The target was a stress-response A/B barrel domain-containing protein from Helotiales incertae sedis, possibly a single domain of the full protein. Its site lay mainly on helices, around R9, N16 and the stretch from E64 to S75, with a loop alongside.

Target sequence: MIPIKVCKRMLALRQNCIHPTTKEPYIVDSTGGRDNSPEGHQGAFSHAFVSHFRNEEDRRYYLEEDPAHLAFVESLKDIIQNVRVVDYTPDVF

The binder was a 113-residue nanobody (VHH), starting from: EVQLVESGGGVVQPGGSLRLSCVASRISIKDTAMAWYRQTPGNQRDWLATILKSGKIRYADSVKGRFTVSRDNAKNTVYLQMNSLRPEDTALYYCRDILDAYWGQGTLVTVSS

The two are predicted to dock like this:
């Protein structure tokens, strides 16, 4: 189970991640929550989060350089048990 | 309520040094990541440096080698040591809890003859 403070910090990245050029938030949307699947196919995962980026360069900056995101990732090292990440482009199958 | 209070700003000659302090209340800085930003008139805030929960420090290229971040967890205080100051370092300097989105009020640094 992920502590609620960690979940709040994850969702706060939408406000905290600032584009290095425009100086504005650049994550288009971010949602997340505790699993409530009735079918039981969630495996070992208790929560899911989805973040949307306008383009691949904003995602690259987020992953590789953004000081708020990098600080958040570092803060997770002794807290979370499992992470699974899937990246996709809408309507690309 | 969480408060971050910066101090130590002032007027200094080019090439001089200044040490800023940021005292935190109602959070423990050891449990978060603390950062320094600055803002010049007519511009938005620029990230300068972050001290991570682990104590690891990252710097923006513009200040690397001239500025040093440190913290004292017992005093709940983060420091910014600024050396070799230039007129373009003139700005309002802010500390921030970068994980929980808290900001200080800022302290003014003026570098001029």

Residues are numbered sequentially along each chain, not by an antibody scheme. Every structure and binding outcome here was computed, and none was measured.

At the start, the binder's CDR2 faced target A71 and E74, while CDR3 reached R9, N16 and the helix around P67. In the framework, Q44 and D46 met the target loop at K23 and E24, and W47 lay against P67. Each change below is to the binder, and each mutant was built on and compared with the working design, the best so far.

## Mutant 1: I98L

I98, in CDR3, rested against target P67 and A68 and hydrogen-bonded to N16 through its backbone. In a word, the prediction for I98L was better, and it became the working design.

L98 touched P67 and A71, without the N16 bond. Binder A33 now met A71, R58 met E65, and the K53 backbone bonded to E74, while D31 lost its bond to R9 and L99 left F72. Moving the side-chain branch outward may have let the binder settle differently on the helix.

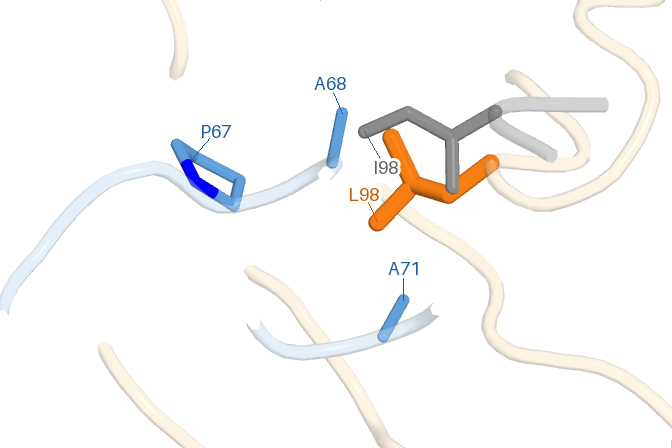
I98L beside target P67, A68 and A71, with the old side chain gray, the new one orange and target residues blue. In every panel, a dashed line is a polar contact in that particular model; the description keeps to bonds found in a majority of the models.

## Mutant 2: A33L/D100T

A33, in CDR1, touched target A71, and D100, in CDR3, formed a salt bridge with R9. The A33L/D100T substitutions greatly reduced predicted affinity.

The mutant could not be placed reliably on the target. Leucine may have crowded A71, and threonine cannot form a salt bridge, but their effects could not be separated.

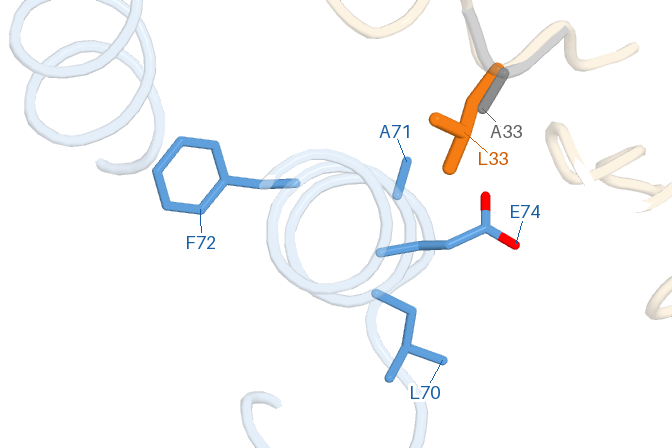
A33L, laid onto the working design's pose, with target L70, A71, F72 and E74.

## Mutant 3: L99F

L99, in CDR3, lay against target R9, A71 and S75. With L99F, the modelled association seemed to deteriorate sharply.

F99 kept those neighbours, added F72 and made a backbone hydrogen bond to N16. However, binder A33 left A71, and the K53 and S54 backbones lost their bonds to E74. The ring probably fitted only by displacing the other loops.

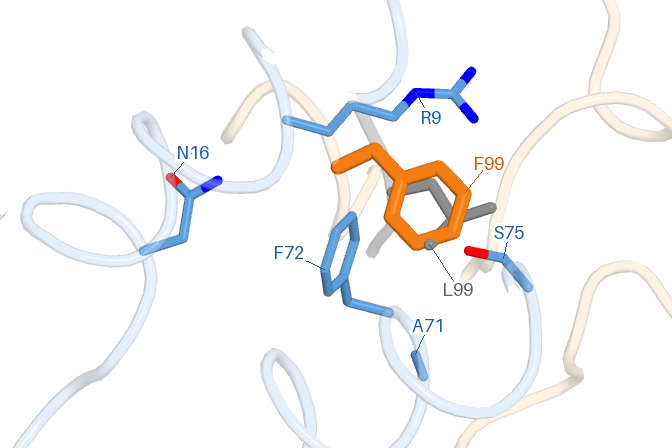
L99F with target R9, N16, A71, F72 and S75.

## Mutant 4: L52E/R96Q

L52, in CDR2, contacted target A71 and E74, while R96, in CDR3, hydrogen-bonded to N16. L52E/R96Q went down as a predicted regression from the working design.

E52 kept the same neighbours, but Q96 found no lasting partner, and the CDR2 backbone bonds to E74 disappeared. A carboxylate beside E74 was probably unwelcome, and glutamine may have been too short to reach N16.

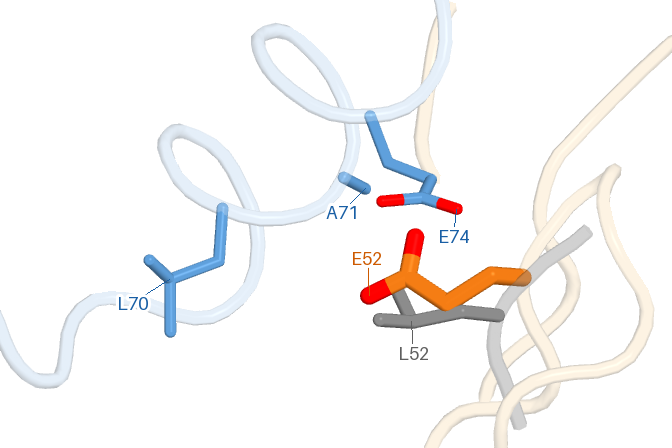
L52E with target L70, A71 and E74.

## Mutant 5: L52F/A101G

L52 sat against target A71 and E74, and A101, in CDR3, only grazed N16. With the binder carrying L52F/A101G, engagement was predicted to be enhanced, and both changes were carried forward.

F52 extended its contact to L70, while G101 remained marginal. Binder L98 reached A68, L99 regained F72, and R96 bonded to the N16 backbone, although R58 left E65. The ring plausibly covered more nonpolar helix surface, but glycine may also have helped CDR3 settle.

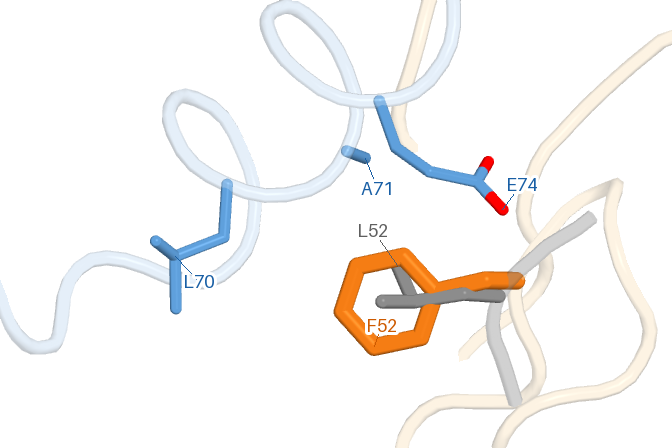
L52F with target L70, A71 and E74.

## Mutant 6: L99Y

L99 now nestled among target R9, A71, F72 and S75. Introduced into the binder, L99Y gave a compromised predicted affinity.

Y99 kept all but F72, and binder A33 again came away from A71. As with phenylalanine, an aromatic ring seemed too bulky here, though the contacts did not explain why tyrosine cost less.

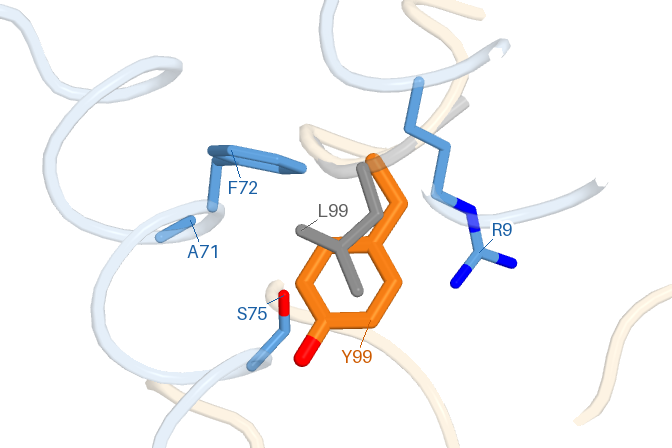
L99Y with target R9, A71, F72 and S75.

## Mutant 7: T50L/S54T

In CDR2, T50 brushed target P67, and S54 hydrogen-bonded to E74 through both backbone and side chain. The one-word summary of the T50L/S54T prediction was worse.

L50 settled against P67 and A71, but T54 lost the backbone bond to E74. Binder A33, R58 and L99 each gave up contact, and K53 came near the like-charged R9. The added bulk may have shifted CDR2, outweighing the new packing.

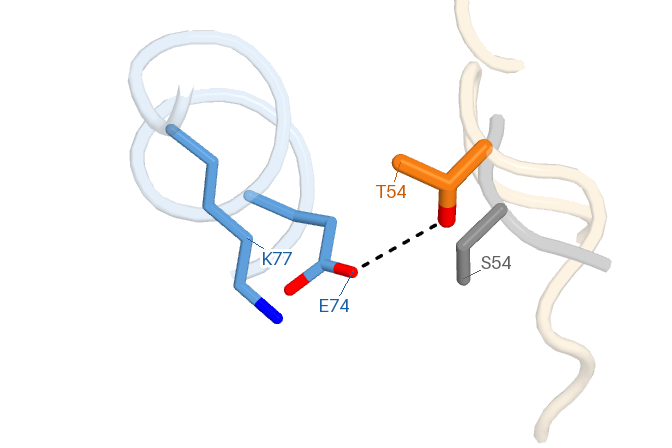
S54T with target E74 and K77.

## Mutant 8: S54N/D100Q

S54 held target E74 by hydrogen bonds, and D100 paired with R9. The S54N/D100Q substitutions lowered predicted affinity by a large margin.

N54 still bonded to E74, but not through its backbone, and Q100 merely skimmed R9 and N16. Polar anchors had weakened on both loops, and either could have been responsible.

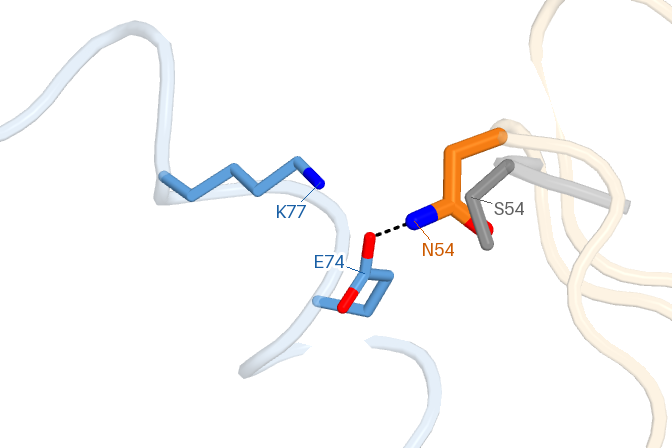
S54N with target E74 and K77.

## Mutant 9: S54I/G101R

S54 bonded to target E74, while G101 hardly reached N16. With S54I/G101R, the computed association appeared to become far weaker.

I54 kept the backbone bond but had no hydroxyl for E74. R101 leaned on N16, and binder K53 gained a salt bridge with target D78. Meanwhile R96 lost the N16 backbone, L98 lost A68 and L99 lost F72, suggesting that arginine had unsettled CDR3, though I54 may have contributed.

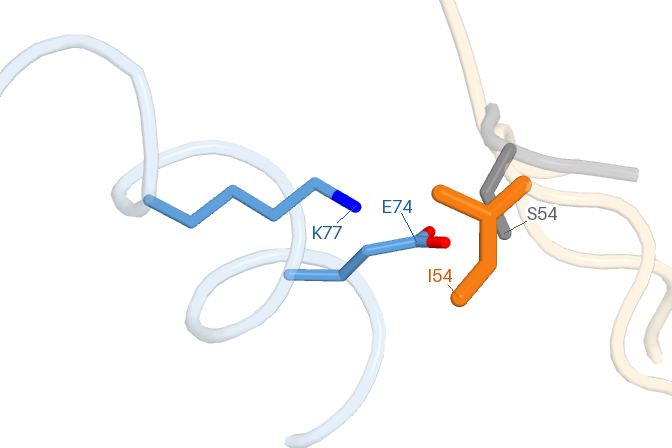
S54I with target E74 and K77.

## Mutant 10: L98P/D100N

L98 covered target P67, A68 and A71, and D100 bridged to R9. L98P/D100N was logged as a predicted step back from the working design.

P98 no longer reached A71, and N100 had only glancing contact with R9 and N16. Binder L99 gained a backbone bond to N16 but left S75, and A33 left A71. Reduced helix coverage and the missing charge were both plausible causes.

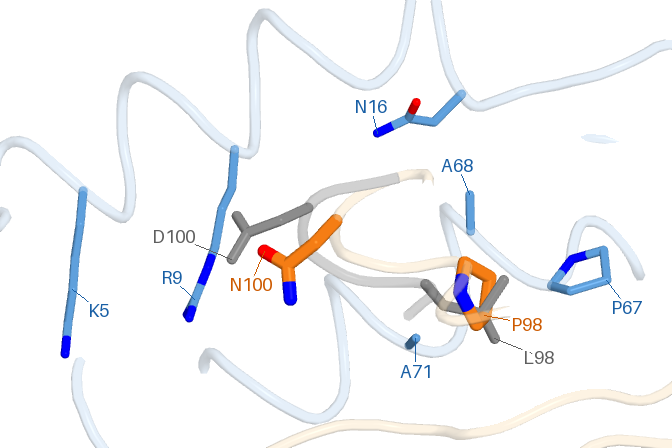
L98P/D100N with target K5, R9, N16, P67, A68 and A71.

## Mutant 11: F52Y/D100E

F52 lay across target L70, A71 and E74, and D100 was paired with R9. Once the binder took on F52Y/D100E, its engagement was expected to be impaired.

Y52 kept the same neighbours and E100 kept the salt bridge, but binder S54 lost its backbone bond to E74. The contacts explained little else. Either the added hydroxyl or the longer acid may have nudged the fit.

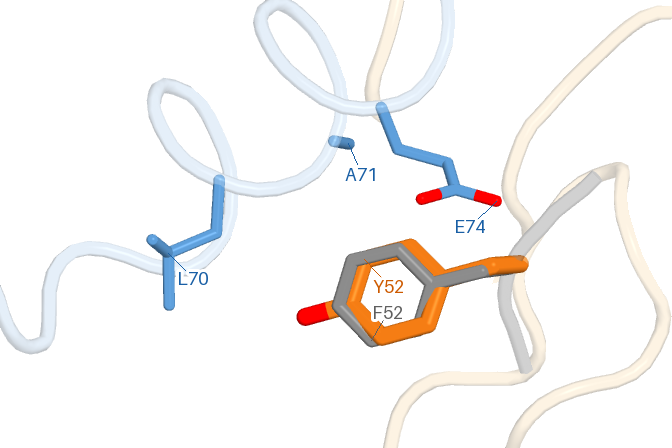
F52Y with target L70, A71 and E74.

## Mutant 12: A33Q/R58W

A33 touched target A71, and R58, in CDR2, rested on L70. Introduced together, A33Q/R58W left predicted affinity severely compromised.

No dependable binding arrangement emerged. As in mutant 2, a larger residue at 33 may have lacked room, but the tryptophan could equally have been at fault.

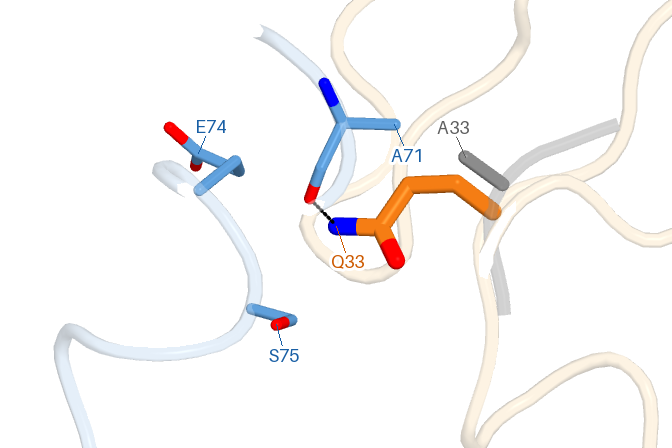
A33Q with target A71, E74 and S75.

## Mutant 13: F52M/L98F

F52 contacted target L70, A71 and E74, and L98 contacted P67, A68 and A71. Summed up briefly, F52M/L98F was predicted to be much worse.

F98 kept leucine's neighbours, but M52 and binder A33 both lost A71, and L99 left S75. R96 still bonded to N16, though no longer to its backbone. Methionine may have covered the helix less well, or the ring at 98 may have propped the binder away.

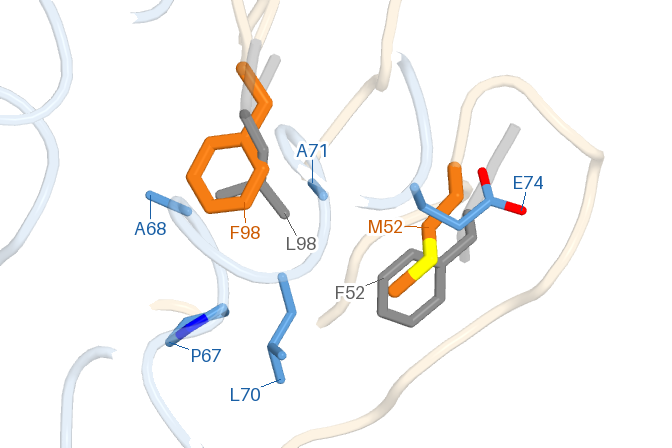
F52M/L98F with target P67, A68, L70, A71 and E74.

## Mutant 14: L98F/D100I

L98 sat on target P67, A68 and A71, while D100 countered the charge of R9. The L98F/D100I substitutions cut predicted affinity steeply.

The modelling gave no trustworthy placement. Isoleucine offered R9 no polar partner, which may have compounded any crowding from F98.

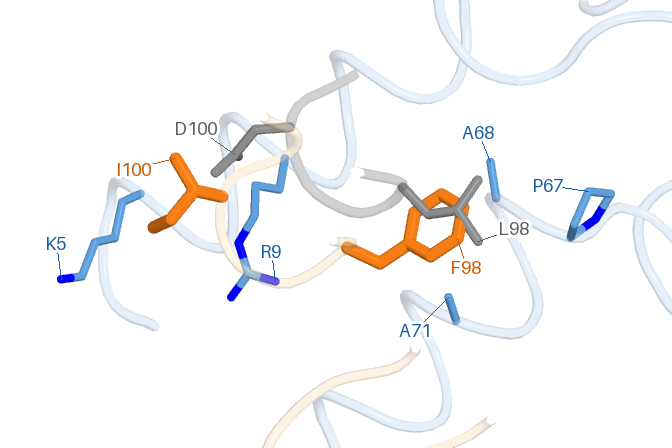
L98F/D100I with target K5, R9, P67, A68 and A71.

## Mutant 15: S54P/L99T

S54 hydrogen-bonded to target E74, and L99 fitted among R9, A71, F72 and S75. With S54P/L99T, the modelled association seemed to deteriorate drastically.

The binder's position was left uncertain. Proline has neither a backbone NH nor a hydroxyl to offer E74, and threonine was probably too small and polar to replace leucine. Either might have sufficed.

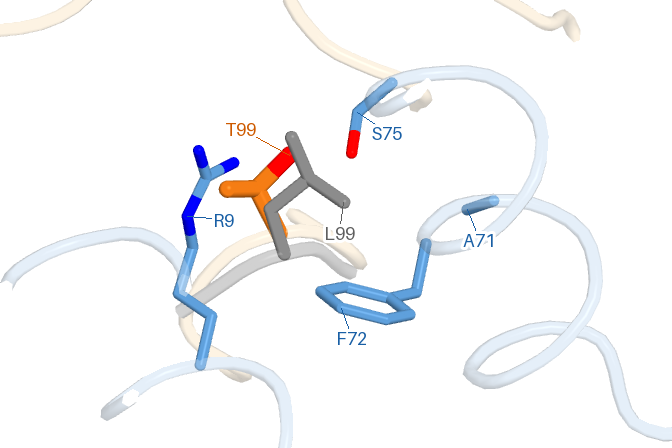
L99T with target R9, A71, F72 and S75.

## Mutant 16: A33G/K53M

A33 touched target A71, and K53, in CDR2, bonded to E74 through its backbone. A33G/K53M was entered as a predicted improvement, and both changes joined the working design.

G33 only grazed A71. M53 kept the backbone bond and laid its side chain against E74 and S75. Binder Q44 bonded to E24, and R58 to the E64 backbone. Methionine may have supplied packing without a positive charge near R9, and glycine may have made room, but neither was tried alone.

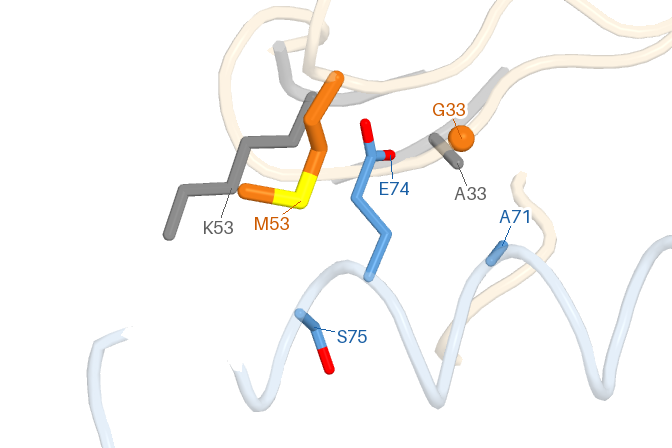
A33G/K53M with target A71, E74 and S75.

## Mutant 17: F52I/R96L

F52 lay against target L70 and A71, and R96 bonded to the N16 backbone. With F52I/R96L in the binder, engagement was predicted to be badly impaired.

I52 touched A71 and E74 but not L70, and L96 had no stable partner. The M53 and S54 backbones released E74, and R58 moved from E64 to E65. Losing the ring and losing the N16 bond could each have loosened the fit.

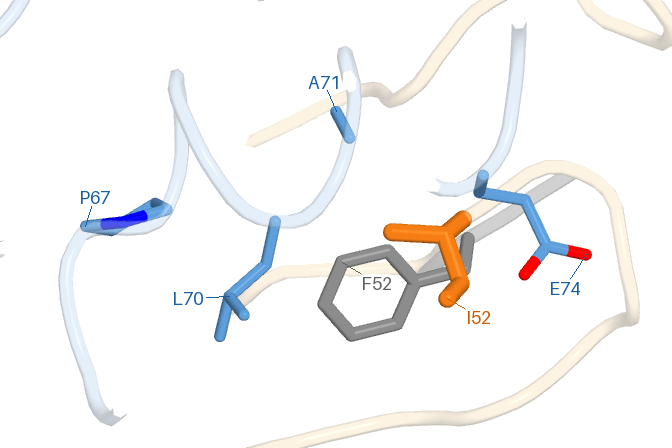
F52I with target P67, L70, A71 and E74.

## The final design and the target's preferences

The best design overall was mutant 16, carrying A33G/K53M on top of I98L and L52F/A101G. It was predicted to bind far better than the start, with a confidently modelled interface.

Final sequence: EVQLVESGGGVVQPGGSLRLSCVASRISIKDTGMAWYRQTPGNQRDWLATIFMSGKIRYADSVKGRFTVSRDNAKNTVYLQMNSLRPEDTALYYCRDLLDGYWGQGTLVTVSS

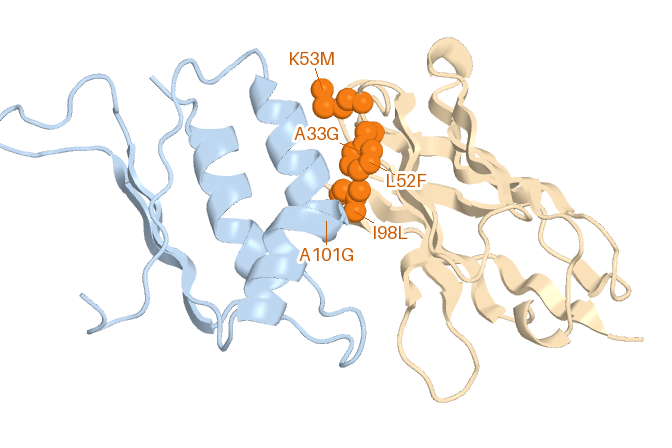
The whole final complex, with the target pale blue, the binder pale orange and side chains that differ from the start as orange spheres.

The predictions favored closely fitted nonpolar side chains over the target helix from P67 to S75: phenylalanine at binder position 52, methionine at 53, and leucine at 98 and 99. Only the leucines were supported by single changes, so the other preferences remained inferences from pairs.

Around that core, they favored a small hydrogen-bonding serine at 54 for target E74, a long donor in R96 for N16, and aspartate at 100 for R9, where even glutamate appeared in a poorer mutant. Binder R58 reached the E64 backbone. Framework Q44, D46 and W47 held the target loop and P67, but were never varied.

The predictions disfavored aromatic rings at 99 and, less certainly, a ring at 98, an acid at 52, bulk at 33 or 101, and loss of the charge at 100. Extra contact at one position often came with a poorer prediction when the CDR2 backbone lost its hold on E74.